# Mutating a nanobody against a Patescibacteria nucleotidyltransferase domain protein

The target is a polymerase beta nucleotidyltransferase domain-containing protein from the Patescibacteria group.

Target sequence: MTDINQIVKNLKKYKPEKIILFGSHAWGKPNASSDVDILVVKKSKLSRRIRTAQAEKFLGALPYPVDVFVYTPGEIERRKELGDFFINLILKKGQVIYERR

Starting nanobody, numbered sequentially along the chain: QVQLQESGGGLVQPGGSLRLSCAASGFTFSSYGMSWVRQAPGEGREWVSYIKRGGGTKYYADSVKGRFTIARDNVKNTLYLLMDSLKSDDTAVYYCARQRPGFIFGYGPEDLDVWGQGTQVTVSS

Backbone model:
Amino acid sequence: MTDINQIVKNLKKYKPEKIILFGSHAWGKPNASSDVDILVVKKSKLSRRIRTAQAEKFLGALPYPVDVFVYTPGEIERRKELGDFFINLILKKGQVIYERR
Amino acid sequence: QVQLQESGGGLVQPGGSLRLSCAASGFTFSSYGMSWVRQAPGEGREWVSYIKRGGGTKYYADSVKGRFTIARDNVKNTLYLLMDSLKSDDTAVYYCARQRPGFIFGYGPEDLDVWGQGTQVTVSS
Repeated sequence: MTDINQIVKNLKKYKPEKIILFGSHAWGKPNASSDVDILVVKKSKLSRRIRTAQAEKFLGALPYPVDVFVYTPGEIERRKELGDFFINLILKKGQVIYERR
Repeated sequence: QVQLQESGGGLVQPGGSLRLSCAASGFTFSSYGMSWVRQAPGEGREWVSYIKRGGGTKYYADSVKGRFTIARDNVKNTLYLLMDSLKSDDTAVYYCARQRPGFIFGYGPEDLDVWGQGTQVTVSS
């Protein structure tokens, strides 16, 4: 069983700016095998690969699959400028499950 | 060695159909999202379609929605693009490309790390 509160509890330790739930668990019809799709917005000068590894370490072992992606605020703005429709879809229809402040 | 090889392009009349194939080798195909991207003469690259690694989630650019179908066969390590109701505006080189790990989507050069050499599609009356 998917536990969004546990995901937020674990990822808060990473100190992100924002956590957004997207995909089937936010705007679709999830089933038992559906991944939980998570966008983490985190200020960082580290590469996306390293940021993803850090977030996965904080998530830990969960009894359901989680796809986590870590973008910086600057990367989010760049994707919007490029017209990336999927980033725009996440920002419009995604569920903000945590926001710092 | 990681490779993608497109095939199935050609010359077709408006309203016609083509099926593009993309053979993948050198990596675990079933573990990656895949995109089709096209480039018309003198234009930048335009994202066409994306399919998630499991094949259940698909997205299309508005310009092709309802006319094109993306599909994958994870047993044969092959990506497909079925193109129906072709228009002259669809004339381009079509590339298959692999989603870069860590990116949410496979939109363009930053988030696609392996590209095929492309196959020419020409729609002319």

All structures and binding effects here are computed, not measured, and may be mistaken.

1. Q: What happens when the nanobody has arginine in place of Lys52 in CDR2 and proline in place of Ile104 in CDR3?
A: Predicted binding is far weaker, with no reliable model of the complex. Originally, Lys52 pairs with target Asp37, while Ile104 nestles among target Phe22, Leu39, Phe69, Tyr71, Phe86 and Ile90 and makes a backbone hydrogen bond to Tyr71. Proline, rigid and lacking an amide hydrogen, may disturb that fit, though either mutation could be responsible.

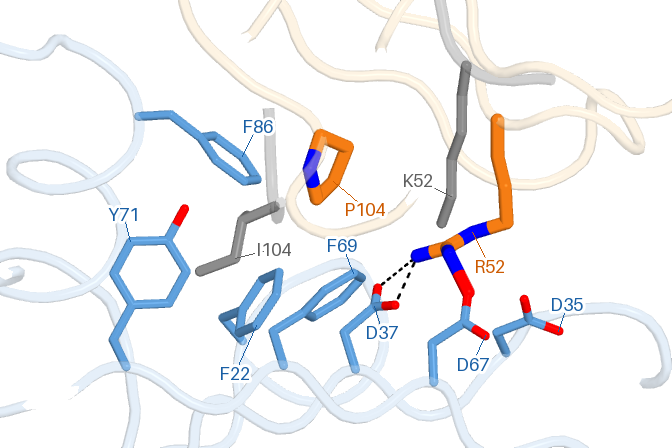
Arginine in place of Lys52 and proline in place of Ile104 (old side chains gray, new orange), with target Asp37, Phe69 and Tyr71 in blue. In every panel, a dashed line is a polar contact in that particular model; only those that persist from model to model count as bonds in the text.

2. Q: How does the starting design respond to arginine in place of Phe105 and tryptophan in place of Tyr107, both in CDR3?
A: The pair is predicted to impair binding severely, and the new contacts are uncertain. Phe105 normally rests against target Phe85 and Phe86, an oily surface that probably suits a charge poorly. Tryptophan also lacks the hydroxyl of Tyr107, a residue that hydrogen-bonds to the backbone of target Gly83.

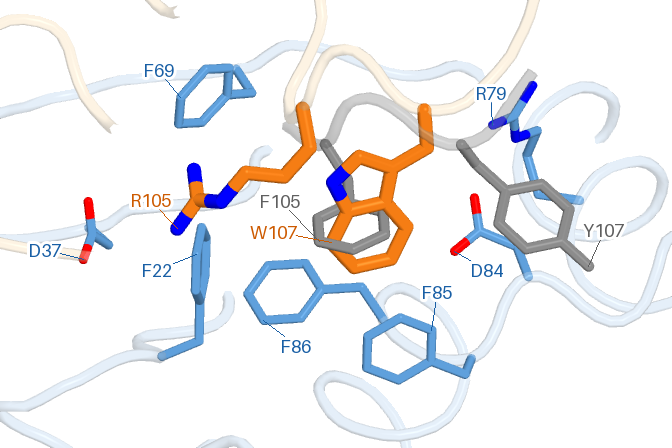
Arginine in place of Phe105 and tryptophan in place of Tyr107, with target Asp84, Phe85 and Phe86.

3. Q: What about aspartate in place of Ser31 in CDR1, with arginine in place of Lys52?
A: Predicted binding is much weaker, and the nanobody cannot be placed with confidence. Ser31 has no lasting target contact, so suspicion falls on the bulkier arginine fitting poorly beside target Asp37, although the added negative charge cannot be excluded.

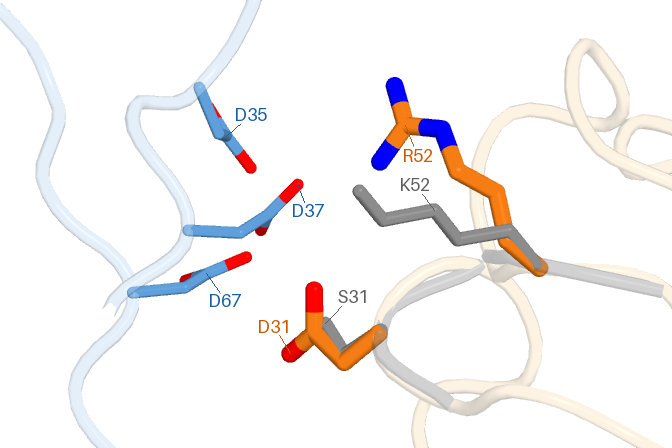
Aspartate in place of Ser31 and arginine in place of Lys52, overlaid on the earlier pose with target Asp35, Asp37 and Asp67.

4. Q: What follows from threonine in place of Ile104 and tyrosine in place of Phe105?
A: This candidate is predicted to weaken binding greatly. Both mutations bring hydroxyls to positions facing the target's hydrophobic cluster. Burying polar groups can be costly, but there is no dependable structure to confirm that explanation.

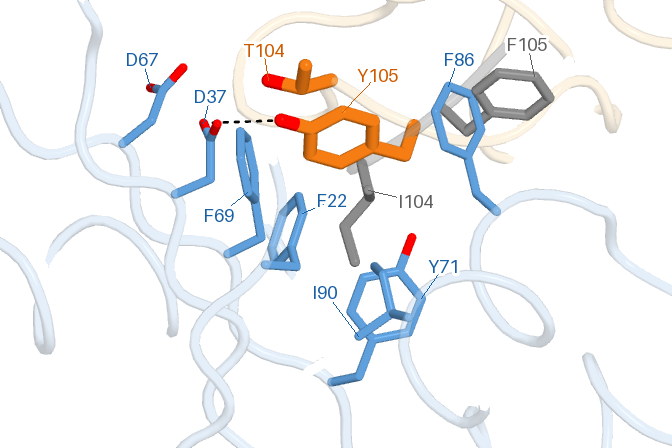
Threonine in place of Ile104 and tyrosine in place of Phe105, with target Phe22, Phe69, Tyr71 and Phe86.

5. Q: How does CDR3 fare with tyrosine in place of Phe103 and leucine in place of Gly108?
A: Predicted binding is stronger, and this candidate becomes the current lead. Tyr103 keeps the ring against target Arg48 and adds a hydrogen bond to it. Where glycine has no steady contact, Leu108 reaches target Arg79 and Leu82, whose aliphatic portions suit a nonpolar neighbor. Either gain, or both, could matter.

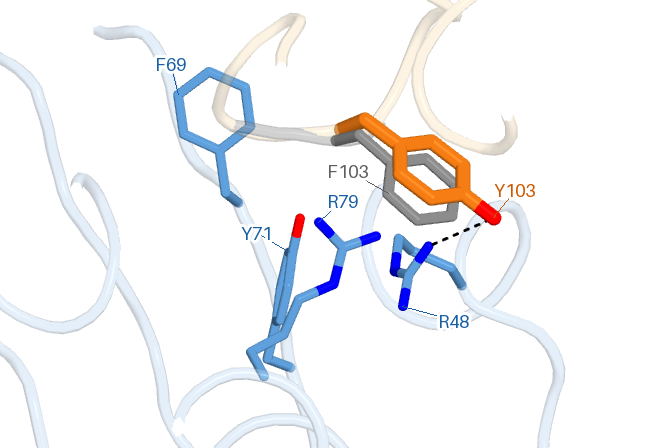
Tyrosine in place of Phe103, with target Arg48, Tyr71 and Arg79.

6. Q: What if the current lead takes serine in place of Phe105 and phenylalanine in place of Asp111, also in CDR3?
A: These mutations are predicted to impair binding sharply, leaving no trustworthy bound arrangement. Serine is probably too small to cover target Phe85 and Phe86, and phenylalanine cannot reproduce the salt bridge from Asp111 to target Arg79.

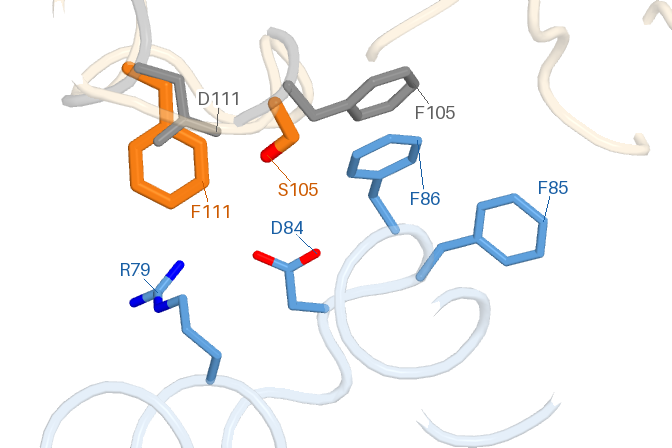
Serine in place of Phe105 and phenylalanine in place of Asp111, with target Arg79, Phe85 and Phe86.

7. Q: What is the effect of phenylalanine in place of Tyr103 and arginine in place of Leu108?
A: Predicted binding is far weaker. Phe103 still lies against target Arg48 but loses the hydrogen bond. Arg108 retains target Leu82 and gains a salt bridge to target Asp84, yet gives up target Arg79, which may repel it. The new charge pair apparently does not repay the losses.

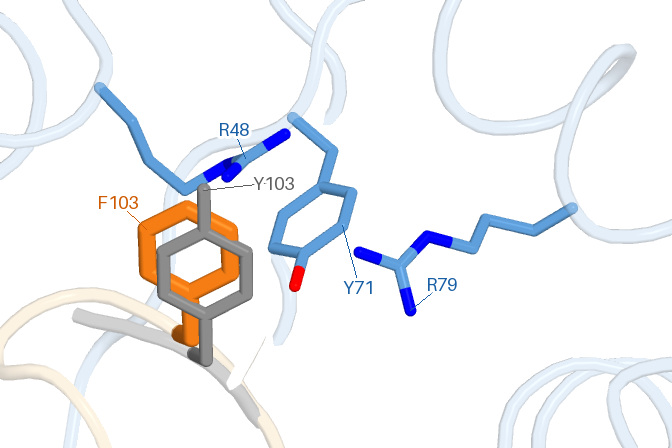
Phenylalanine in place of Tyr103, with target Arg48, Tyr71 and Arg79.

8. Q: What comes of lysine in place of Arg53 in CDR2 and tyrosine in place of Gly102 in CDR3?
A: Together they are predicted to strengthen binding, and both enter the current lead. Gly102 only grazes the target, whereas Tyr102 lies against its Arg48, Arg49 and Thr52. Lys53 keeps the salt bridge to target Asp67 but drops the one to Asp35, so the added ring seems the likelier source of the gain.

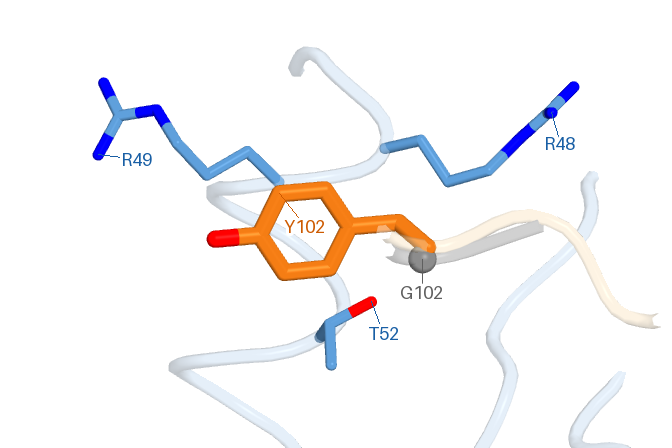
Tyrosine in place of Gly102, with target Arg48, Arg49 and Thr52.

9. Q: How do arginine in place of Lys53 and proline in place of Ile104 affect the current lead?
A: Predicted binding is weaker. Arg53 recovers the bridge to target Asp35, but Pro104 touches only target Phe69, Tyr71 and Phe86, losing Phe22, Leu39, Ile90 and the backbone hydrogen bond. Poorer filling of this pocket plausibly outweighs the restored bridge.

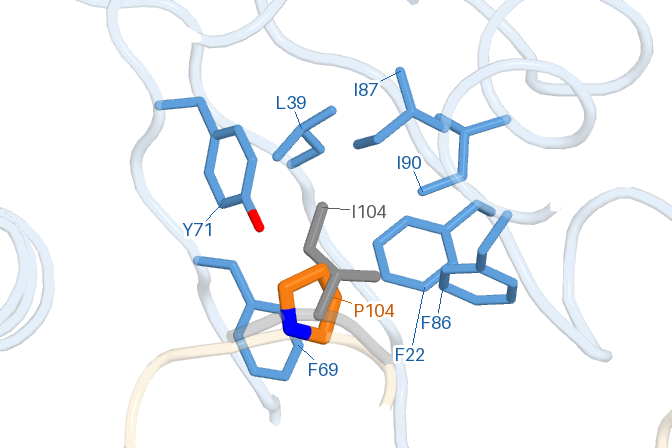
Proline in place of Ile104, with target Phe22, Leu39, Phe69, Tyr71 and Ile90.

10. Q: What about leucine in place of Lys52 and tryptophan in place of Tyr103?
A: The combination is predicted to weaken binding greatly. In the current lead, Lys52 bridges target Asp35, Asp37 and Asp67; leucine trades these for contact with target Phe22 and Phe69. Trp103 stays against target Arg48, while packing around binder Ile104 and Phe105 shifts. Losing the charge at the acidic patch is the likeliest cause.

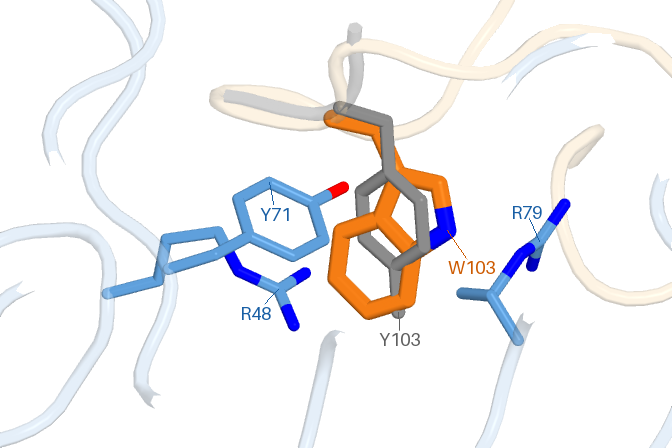
Tryptophan in place of Tyr103, with target Arg48, Tyr71 and Arg79.

11. Q: Where do glycine in place of Tyr102 and proline in place of Ile104 leave the nanobody?
A: Predicted binding is much weaker. Glycine surrenders the ring's packing against target Arg48, Arg49 and Thr52. Proline loses the backbone hydrogen bond along with target Leu39, Phe86 and Ile90. Binder Trp47 and Tyr50 pick up target Phe86, seemingly too little to compensate.

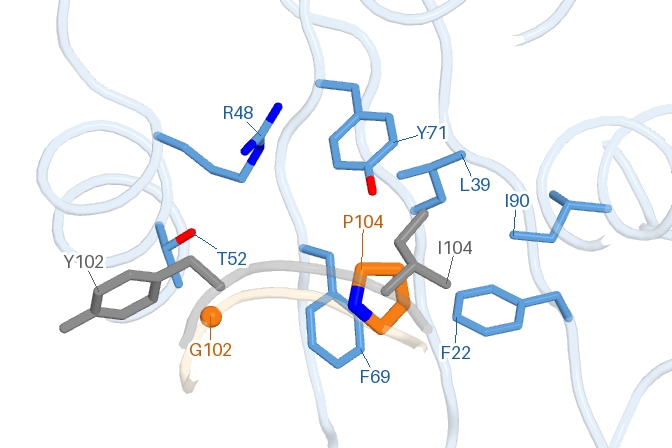
Glycine in place of Tyr102 and proline in place of Ile104, with target Arg48, Thr52, Phe69 and Tyr71.

12. Q: What results from tyrosine in place of Phe105 and tryptophan in place of Tyr107?
A: This candidate is predicted to impair binding severely. Tyr105 keeps target Phe86 but leaves Phe85 for Phe22 and a hydrogen bond to Asp37. Trp107 holds target Phe85 but loses Asp84. The hydroxyl may draw ring 105 out of a favorable nonpolar position, though neither mutation is tested alone.

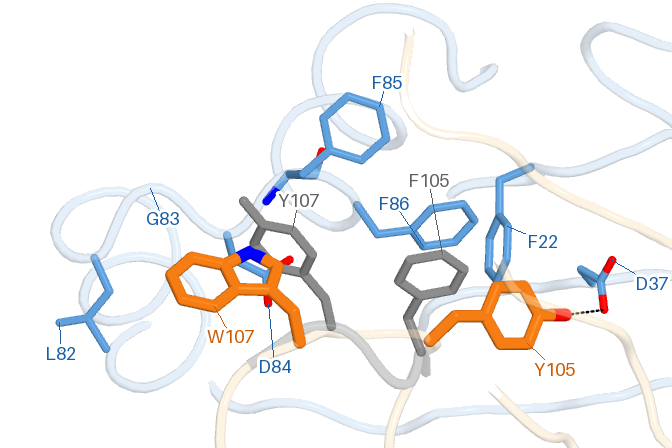
Tyrosine in place of Phe105 and tryptophan in place of Tyr107, with target Phe22, Asp37, Phe85 and Phe86.

13. Q: How does a candidate fare with isoleucine in place of Tyr59 in CDR2 and glutamine in place of Leu108?
A: Its predicted binding is far weaker. Ile59 still meets target Phe86, and Gln108 keeps target Leu82 but loses Arg79. Binder Ile104 and Tyr107 also slip from target Phe22 and Asp84, respectively. Looser packing may contribute, but these modest changes do not fully explain so large a drop.

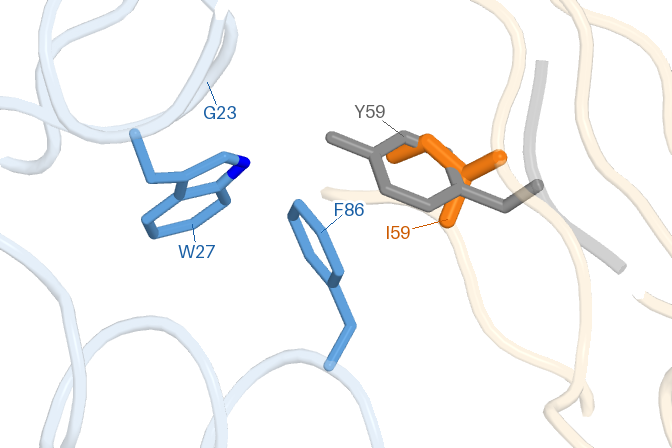
Isoleucine in place of Tyr59, with target Gly23, Trp27 and Phe86.

14. Q: What happens with tryptophan in place of Tyr102 and aspartate in place of Leu108?
A: The pair is predicted to weaken binding. Trp102 covers the same target residues as tyrosine, whereas Asp108 loses target Leu82 and merely brushes Arg79, forming no salt bridge. This suggests that nonpolar packing at 108 is worth more than a complementary charge.

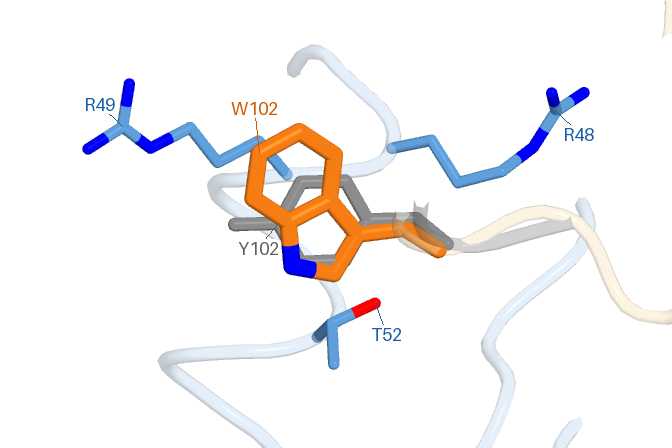
Tryptophan in place of Tyr102, with target Arg48, Arg49 and Thr52.

15. Q: What follows from arginine in place of Lys53 and serine in place of Tyr107?
A: These mutations are predicted to improve binding, and both join the current lead. Arg53 again bridges target Asp35 as well as Asp67. Where tyrosine leans on target Asp84 and Phe85, Ser107 hydrogen-bonds to Asp84 and the Phe85 backbone and touches Phe86. Binder Trp47 and Tyr50 also reach target Phe86, although Phe105 leaves target Phe85, and Tyr103 takes over target Arg79 from Leu108. A small polar residue may allow a closer fit, but the mutations' contributions cannot be separated.

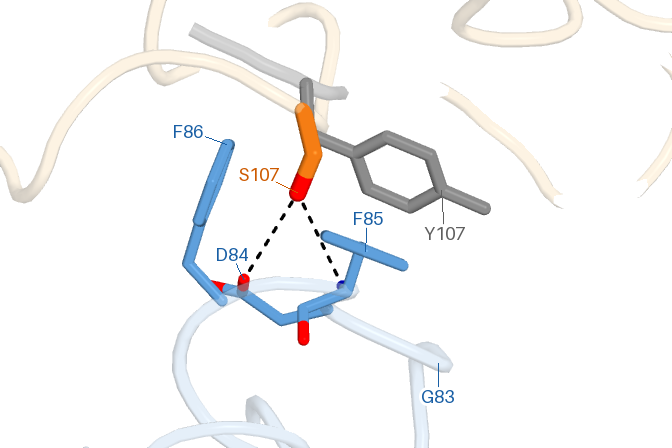
Serine in place of Tyr107, with target Gly83, Asp84, Phe85 and Phe86.

16. Q: What is the effect of proline in place of Ile104 and phenylalanine in place of Leu108?
A: Predicted binding is much weaker. Phe108 keeps target Leu82 and exchanges Asp84 for Arg79. Pro104 loses its backbone hydrogen bond and target Leu39, Phe86 and Ile90, while Ser107 loses its bond to target Phe85. Proline is the likelier cause, since every candidate carrying it falls behind.

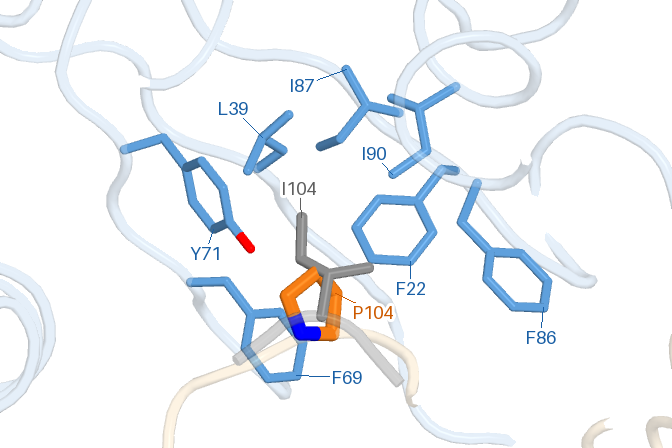
Proline in place of Ile104, with target Leu39, Tyr71, Phe86 and Ile90.

The best design overall is candidate 15, with far stronger predicted binding than the start. It carries tyrosine in place of Gly102, tyrosine in place of Phe103, serine in place of Tyr107 and leucine in place of Gly108.

Final sequence: QVQLQESGGGLVQPGGSLRLSCAASGFTFSSYGMSWVRQAPGEGREWVSYIKRGGGTKYYADSVKGRFTIARDNVKNTLYLLMDSLKSDDTAVYYCARQRPYYIFGSLPEDLDVWGQGTQVTVSS

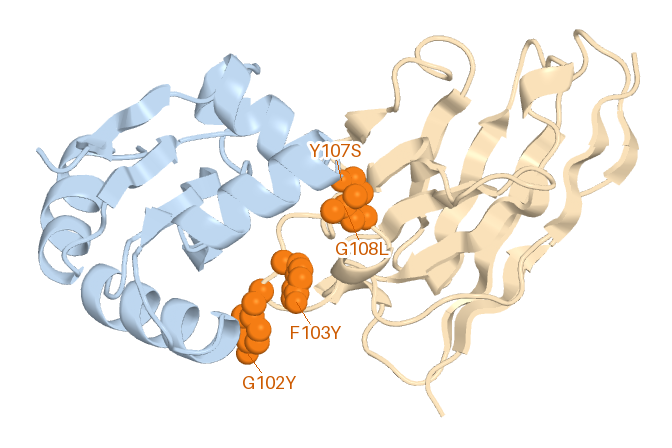
The final complex, with the target pale blue, the nanobody pale orange and side chains that differ from the start as orange spheres.

The predictions favor a hydrophobic center with matched charges around it. Binder Ile104 fills the target's aromatic-rich pocket and makes a backbone hydrogen bond, while binder Phe105, Trp47, Tyr50 and Tyr59 gather around target Phe86. Binder Lys52 and Arg53 supply positive charge to the patch of target Asp35, Asp37 and Asp67, and binder Glu110 and Asp111 supply negative charge opposite target Arg78 and Arg79.

Around this center, the models prefer tyrosines at binder positions 102 and 103 against target Arg48, a small hydrogen-bonding residue at 107, and leucine at 108 beside target Leu82. They disfavor candidates with proline or threonine at 104, polar or charged residues at 105 or 108, tryptophan at 107, or replacements for Lys52, Tyr59 or Asp111. Because the mutations come in pairs, each preference for a single position remains an inference.